Antibody Fv variants against Cmr5

The target is CRISPR type III-B/RAMP module-associated protein Cmr5, from the TACK group: MEIVKAVLENNYKYFYSQIKSETSYRNIHEILATILDTAEGMNPNDAISFLKKQLPRVYVIIEYQNARGQIYNGLRDLLINVINELLSANASNIKDLIRNARLLIDSLAVIAKEVG

The starting Fv, numbered sequentially along each chain: VH: EVQLLESGGGLVQPGGSLRLSCAASGFTFSDFDMSWVRQAPGKGLEWVSSIDAYGGNSYYADSVKGRFTISRDNSKNTLYLQMNSLRAEDTAVYYCARQASLLLFDPSDVPVWGQGTTVTVSS VL: QAVLTQPASLSASPGASASLTCTLRSGIEVGVYYVYWYQQKPGSPPQYLLRYFADSAKQQGSGVPSRFSGSKDASANAGILLISGLQSEDEADYYCMIQDRNRLVFGGGTKLTVL

In silico complex, binder last:
């Protein structure tokens, strides 16, 4: 809940300005959401191993799209920070990290819908 | 009580080597990312290196890359910094630091710093 | 170009308020970072004060008085540490920090003097 309020209520105008278009964000969101939903269904150690295998490709996609001007620096930096946090997860915190990351990227998707 | 205690500092000649240790207690060491931060005399804080909780990834400031190696032994609750090819500009107090999570809001998940250990590099 | 810029010094009277700024360089957006604040007194290690992302995503350090608070000024691309009801014990160096990618980045520090 704190993440959702931080994005949708406290910083809505800022995140609105950081999303180029619904389409540019949706592609990244769908990849991340699929990875996070898959990891949520695993036991903690399997989830950690799965994320370490999957998240580096998303990291590359985000950097590439930023270099092409398809996502702005603020969105890139936020998503990269989320990925780094997930890659540093341990068995005791991985489930909470997955849930909070999922809520964060979904909150951005709500804003992206408004951007169009 | 969460505590971090650095040791291994001392006087060393340029080109020499030194290994710093940081003993952790009062928390589950393997749950936390750890960092080394240094402060040269009369100067500000400078990040040196970080290592994730799982021990898989390590990160270094450009000024120390190739010369310093961060490591951890989770069975001994200890963080290490191996410093090779030391230079005069490496002279500083070196702090061991426990990092907080970006995505977690647990009140106990806060940064914690040690008391520091002094490294002096001079001929 | 420094990533985080803090004024070198600031003075304020006991009982007044001090507003310490931490400005991110162009191309790095304050809105997507926790801005961490540390206090350091002479001869002591830095002490964690608080971190601020947004009003609903912030954390006060254990034992840190509520007169210390964080905020952001998005138009200035800056994090802010507000210290109200200044006491002589608040005289110290104050550092801001962000985690930029996999790095910790510190500001140069502000020396706060309480007259």
């Amino acid at each position: 809940m704190e993440i959702v309020k931080a994005v949708l209520e406290n910083n809505y105008k800022y995140f609105y300005s950081q999303i180029k278009s619904e389409t540019s964000y949706r592609n990244i969101h769908e990849i991340l959401a699929t990875i996070l939903d898959t990891a949520e269904g695993m036991n903690p150690n399997d989830a950690i191993s799965f994320l370490k295998k999957q998240l580096p490709r998303v990291y590359v996609i985000i950097e590439y799209q930023n270099a092409r001007g398809q996502i702005y620096n603020g969105l890139r930096d936020l998503l990269i920070n989320v990925i780094n946090e997930l890659l540093s997860a341990n068995a005791s915190n991985i489930k909470d990290l997955i849930r909070n990351a999922r809520l964060l990227i979904d909150s951005l998707a709500v804003i992206a819908k408004e951007v169009g | 009580e969460v505590q971090l205690l650095e040791s291994g500092g001392g006087l060393v000649q340029p080109g020499g080597s030194l290994r710093l240790s940081c003993a952790a207690s009062g928390f589950t060491f393997s749950d936390f990312d750890m960092s080394w931060v240094r402060q040269a005399p009369g100067k500000g804080l400078e990040w040196v290196s970080s290592i994730d909780a799982y021990g898989g990834n390590s990160y270094y400031a450009d000024s120390v890359k190739g010369r310093f190696t961060i490591s951890r032994d989770n069975s001994k609750n200890t963080l290490y910094l191996q410093m090779n090819s030391l230079r005069a500009e490496d002279t500083a107090v070196y702090y061991c630091a426990r990092q907080a999570s970006l995505l977690l809001f647990d009140p106990s998940d806060v940064p914690v710093w040690g008391q520091g250990t002094t490294v002096t590099v001079s001929s | 170009q420094a990533v985080l810029t803090q004024p070198a010094s600031l003075s304020a009277s006991p009982g007044a308020s001090a507003s310490l700024t931490c400005t991110l360089r162009s191309g790095i957006e304050v809105g997507v970072y926790y801005v961490y604040w540390y206090q350091q007194k002479p001869g002591s290690p830095p002490q964690y004060l608080l971190r601020y992302f947004a009003d609903s995503a912030k954390q006060q350090g254990s034992g840190v008085p509520s007169r210390f608070s964080g905020s952001k000024d998005a138009s200035a691309n800056a994090g802010i540490l507000l210290i109200s009801g200044l006491q002589s014990e608040d005289e110290a160096d104050y550092y801001c920090m962000i985690q930029d990618r996999n790095r910790l980045v510190f500001g140069g520090g502000t020396k706060l003097t309480v007259l």

The site is mostly helical. Light-chain loops meet target Ala6, Asn10, Tyr14 and Asp77, while heavy-chain loops cover target Glu85, Ser88, Asn90 and Leu97. Every structure and binding effect described here is computed, not measured.

Trial 1 makes heavy-chain p.Ala53Tyr in CDR-H2, where alanine grazes target Ser88 and Asn90. It comes out behind the starting design in the prediction. No reliable pose emerges, but the ring may be too bulky here.

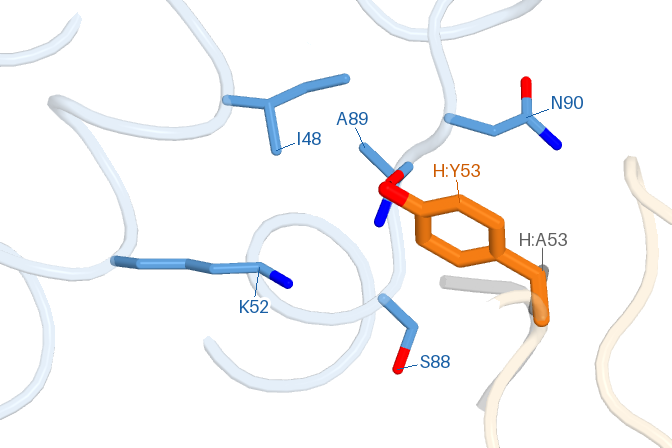
Heavy-chain p.Ala53Tyr, old side chain gray and new orange, with target Ser88 and Asn90 in blue. Here and below, any dashes link polar atoms that lie close in one sampled model; the text goes by what most predictions agree on, which may be fewer bonds.

Trial 2, light-chain p.Asn102Asp, changes a CDR-L3 residue in faint contact with target Asn84. The prediction puts it far behind the incumbent. Its placement is uncertain, and so marginal a contact does not explain the loss.

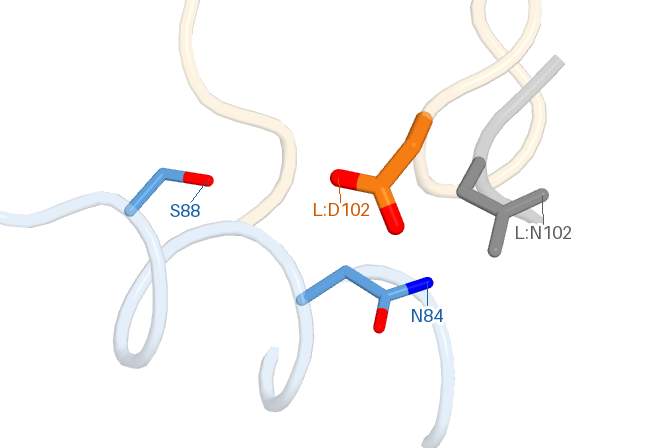
Light-chain p.Asn102Asp on the incumbent's pose, with target Asn84 and Ser88.

In trial 3, light-chain p.Glu29Arg replaces a CDR-L1 glutamate lying against target Tyr14 and Gly74. It falls far behind. The complex cannot be modelled reliably; the glutamate's fit or charge may matter.

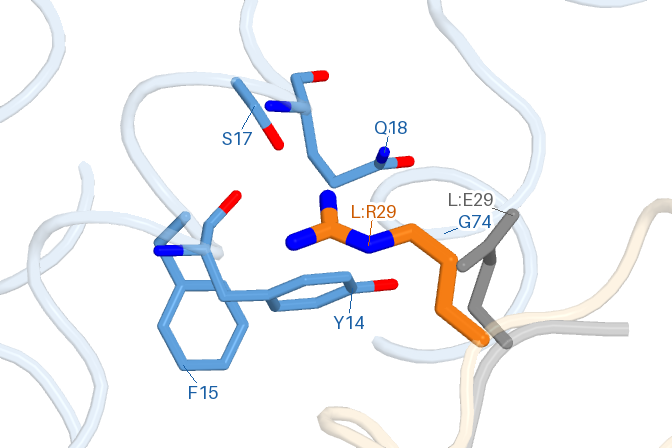
Light-chain p.Glu29Arg on the incumbent's pose, with target Tyr14, Gln18 and Gly74.

Trial 4 is light-chain p.Arg101Tyr in CDR-L3, where arginine forms salt bridges with target Glu63 and Asp77, close to the like-charged target Arg76. The variant trails by a wide margin. There is no dependable pose, plausibly because a neutral ring cannot replace the charge pairing.

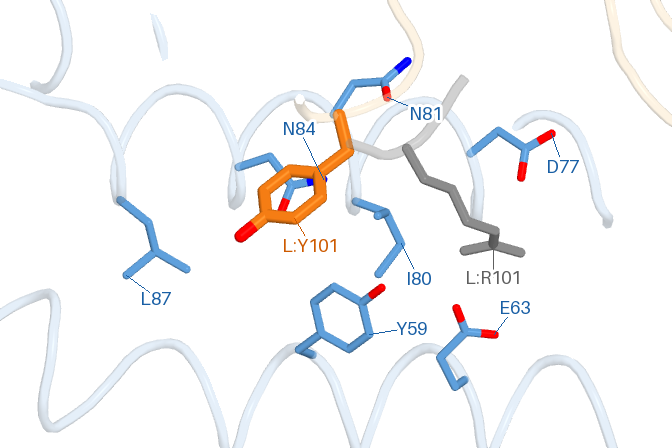
Light-chain p.Arg101Tyr on the incumbent's pose, with target Glu63 and Asp77.

Light-chain p.Gln99Asp, trial 5, alters a CDR-L3 glutamine that just reaches target Asn81. This comes out far behind in the prediction. The pose is unresolved, and the contacts offer no clear cause.

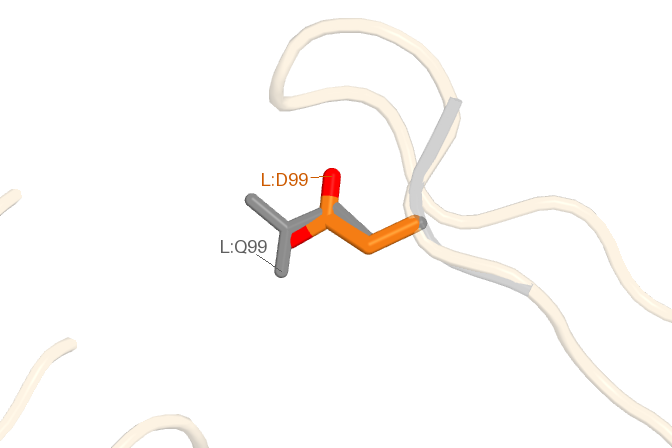
Light-chain p.Gln99Asp on the incumbent's pose, with no target residue near enough to draw.

Trial 6 returns to the glutamate beside target Tyr14 and Gly74 with light-chain p.Glu29Lys. It too lands far behind. Neither lysine nor arginine yields a trustworthy complex, which could reflect either the added positive charge or the missing glutamate.

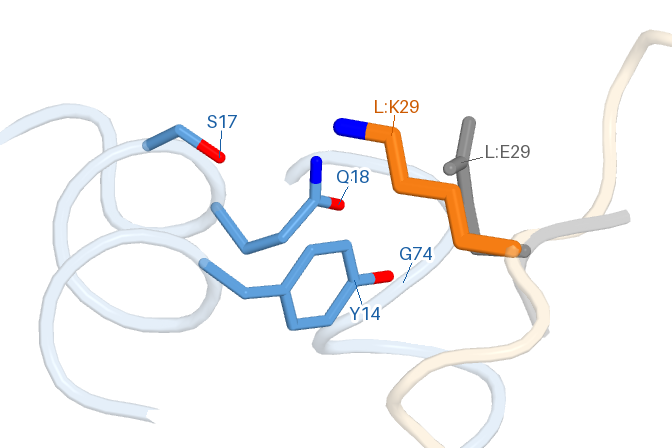
Light-chain p.Glu29Lys on the incumbent's pose, with target Tyr14, Gln18 and Gly74.

Trial 7 makes light-chain p.Phe53Leu in CDR-L2, where the ring rests on target Ala6. The incumbent stays far ahead. The variant has no settled pose; leucine may lack the broad, flat face needed to cover this part of the helix.

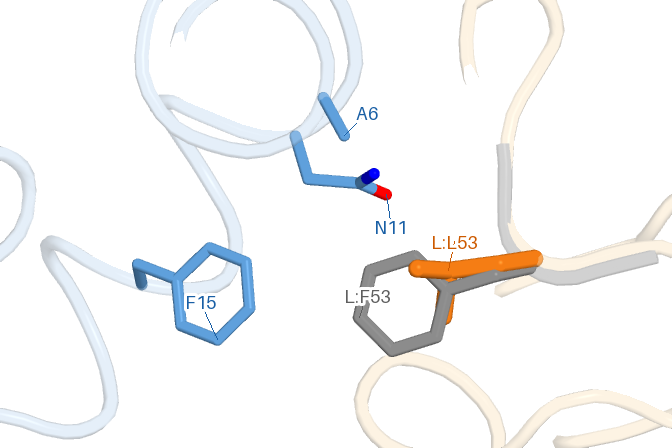
Light-chain p.Phe53Leu on the incumbent's pose, with target Ala6, Asn11 and Phe15.

In trial 8, heavy-chain p.Ser101Glu replaces a CDR-H3 serine hydrogen-bonded to target Glu85. The prediction leaves it far behind. Its geometry is uncertain, but exchanging a small donor for a carboxylate beside another carboxylate probably brings repulsion.

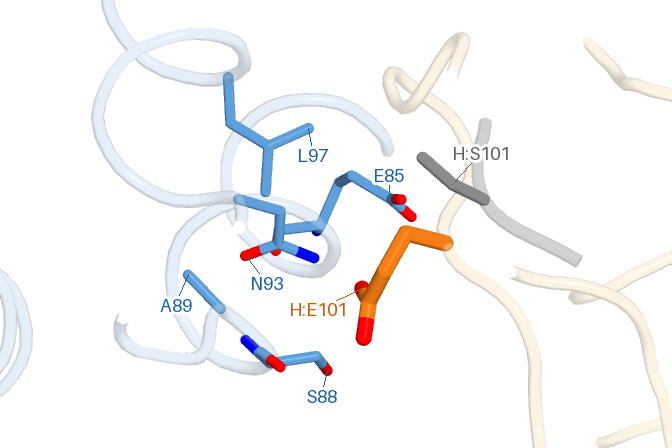
Heavy-chain p.Ser101Glu, with target Glu85, Ser88 and Asn93.

Trial 9, light-chain p.Gly31Pro, changes a CDR-L1 glycine that skims target Tyr14 and Phe15. It comes out far ahead in the prediction and becomes the incumbent. Proline sits against target Tyr14, and CDR-H3 contacts also shift. Heavy-chain Leu104 gains packing with target Glu85 and Asn100 and a backbone hydrogen bond to that glutamate. Meanwhile, heavy-chain Ser101 and Leu103 lose contacts with target Glu85, and heavy-chain Leu102 leaves target Asn81. Proline may help both by covering the aromatic ring and by stiffening its own loop.

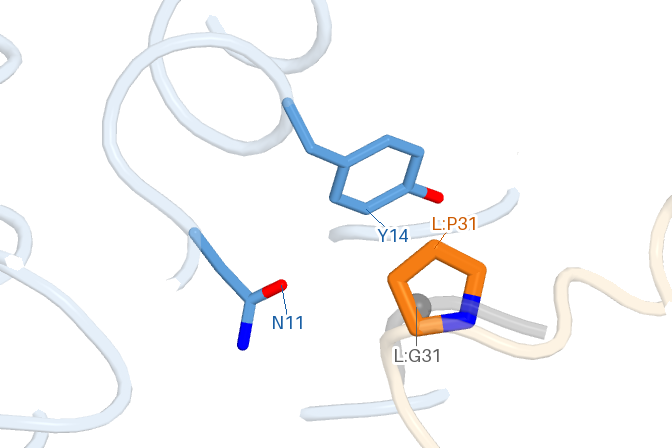
Light-chain p.Gly31Pro, with target Asn11 and Tyr14.

Trial 10 is heavy-chain p.Leu102Asn, at a CDR-H3 residue whose backbone hydrogen-bonds to target Glu85. It drops far behind the new incumbent. No reliable pose results. Asparagine could make the same backbone bond, so leucine's nonpolar bulk may be supporting the loop.

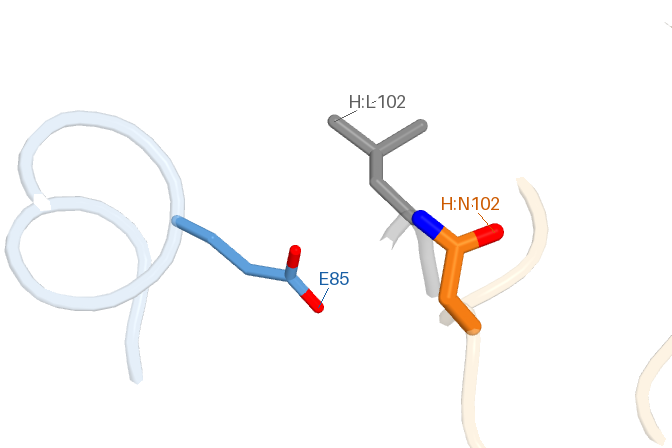
Heavy-chain p.Leu102Asn on the incumbent's pose, with target Glu85.

Heavy-chain p.Leu104Lys is trial 11. This CDR-H3 leucine nestles among target Val82, Glu85, Leu86, Leu97, Asn100 and Ala101, its backbone hydrogen-bonding to target Glu85 and Asn100. The substitution comes out ahead and is kept. Lysine only brushes target Glu85, Asn93 and Leu97. However, heavy-chain Ser101 regains its bond to target Glu85, heavy-chain Asp52 meets target Ser88, and a backbone bond to target Asn90 passes from heavy-chain Asp31 to Ser30. The benefit may come from this rearrangement, since no lysine salt bridge appears.

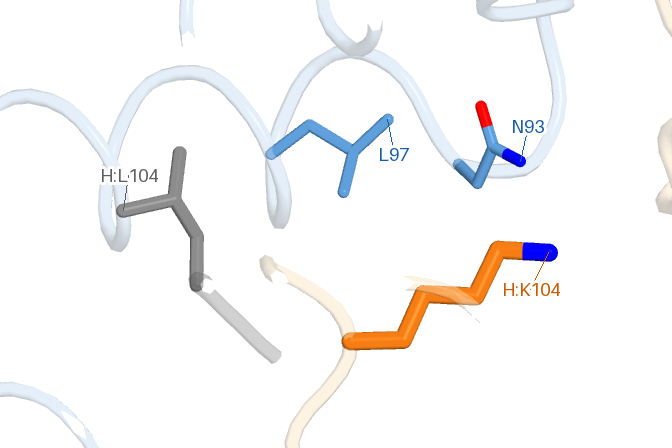
Heavy-chain p.Leu104Lys, the earlier binder laid onto the new pose, with target Asn93 and Leu97.

In trial 12, light-chain p.Tyr34Glu replaces a CDR-L1 ring lying against target Ile3. The result is far behind in the prediction. Glutamate finds no lasting partner, heavy-chain Leu102 loses target Ile3, and heavy-chain Leu103 loses its packing with target Val82 and its backbone bond to target Glu85. The tyrosine probably supports a nonpolar patch shared with CDR-H3.

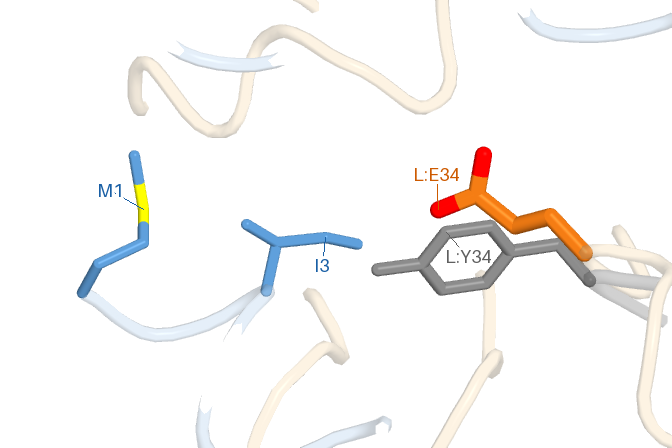
Light-chain p.Tyr34Glu, with target Met1 and Ile3.

Trial 13 makes light-chain p.Tyr33Asp, at the neighbouring tyrosine, which hydrogen-bonds to target Asp77. The incumbent remains far ahead. The variant cannot be placed with confidence; aspartate likely forfeits the bond and sets one negative charge near another.

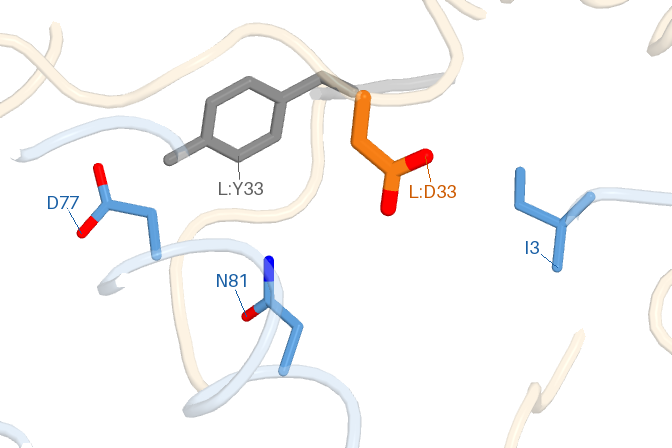
Light-chain p.Tyr33Asp on the incumbent's pose, with target Ile3, Asp77 and Asn81.

Trial 14, heavy-chain p.Tyr54Asn, changes a CDR-H2 tyrosine resting on target Asn90. It moves ahead in the prediction and is carried forward. Asparagine hydrogen-bonds to the backbone of target Leu87, Ser88 and Ala89 and fits against the latter two. A compact amide seems well suited to the exposed backbone where this helix ends.

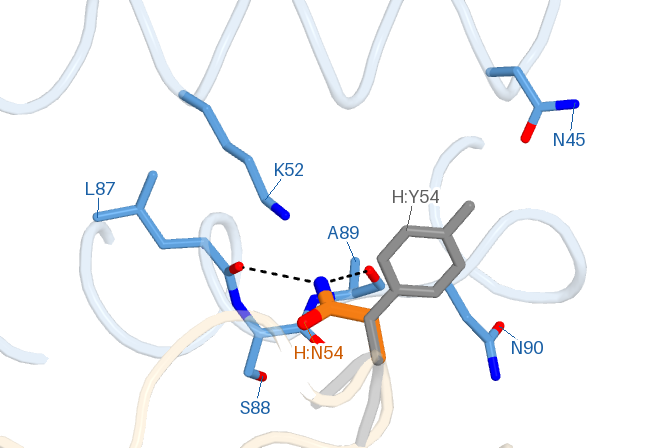
Heavy-chain p.Tyr54Asn, with target Leu87, Ser88, Ala89 and Asn90.

Trial 15 is light-chain p.Glu29Gly, where glutamate now lies against target Tyr14 and hydrogen-bonds to it and to target Gln18. Glycine comes out far behind, with no dependable pose. Taken with arginine and lysine, this suggests that losing the glutamate is costly even without a charge reversal.

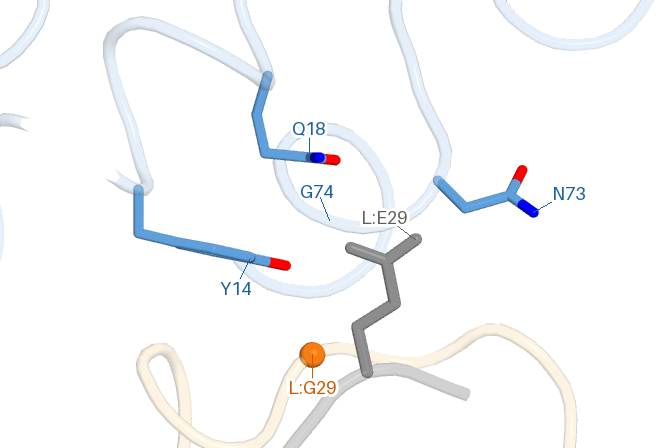
Light-chain p.Glu29Gly on the incumbent's pose, with target Tyr14 and Gln18.

In trial 16, heavy-chain p.Asp33Ser replaces a CDR-H1 aspartate hydrogen-bonded to target Ser88. The prediction places it ahead, and it is retained. Serine hardly reaches target Ser88, but heavy-chain Ala53 gains a backbone-to-backbone bond with that residue. Light-chain Asp100 gains a hydrogen bond to target Asn81, while light-chain Arg101 loses its salt bridge to target Glu63. The smaller, neutral side chain may let CDR-H2 settle closer.

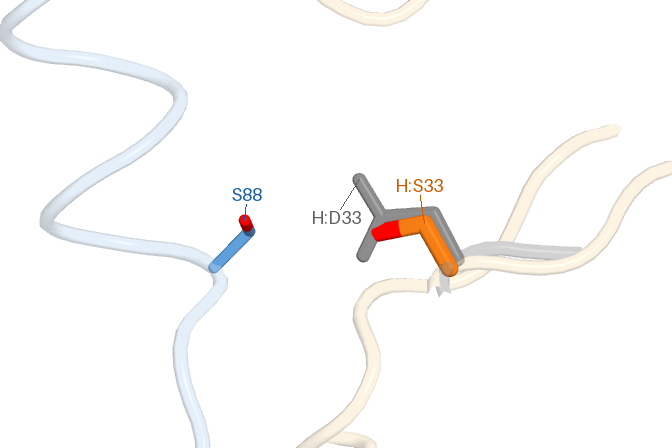
Heavy-chain p.Asp33Ser, with target Ser88.

The best design combines light-chain p.Gly31Pro with heavy-chain p.Asp33Ser, p.Tyr54Asn and p.Leu104Lys. It comes out far ahead of the start in the prediction, with a confidently modelled interface.

Its sequence: VH: EVQLLESGGGLVQPGGSLRLSCAASGFTFSDFSMSWVRQAPGKGLEWVSSIDANGGNSYYADSVKGRFTISRDNSKNTLYLQMNSLRAEDTAVYYCARQASLLKFDPSDVPVWGQGTTVTVSS VL: QAVLTQPASLSASPGASASLTCTLRSGIEVPVYYVYWYQQKPGSPPQYLLRYFADSAKQQGSGVPSRFSGSKDASANAGILLISGLQSEDEADYYCMIQDRNRLVFGGGTKLTVL

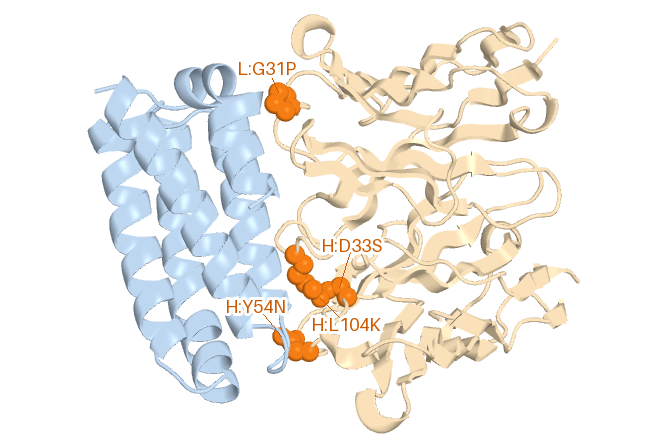
The final complex, target pale blue and binder pale orange, with side chains that differ from the start as orange spheres.

Around target Tyr14, the predictions favor light-chain Glu29 for hydrogen bonding and Pro31 for rigid packing. They favor aromatic rings at light-chain Tyr34 and Phe53, toward target Ile3 and Ala6, and a donor and a positive charge, light-chain Tyr33 and Arg101, facing target Asp77. Near target Ser88, compact neutral polar residues do best, as with heavy-chain Ser33 and Asn54. Along target Glu85 and Leu97, the preference is for a small donor at heavy-chain Ser101, nonpolar bulk at heavy-chain Leu102, and lysine over leucine at heavy-chain position 104. Heavy-chain Leu103 and Phe105 and light-chain Val32 supply further modelled packing, though none is varied here.

The predictions disfavor new acidic side chains facing target Asp77, Glu85 or Ile3, a bulky ring at heavy-chain position 53, and aspartate at light-chain positions 99 and 102, where faint contact does not mean freedom to substitute.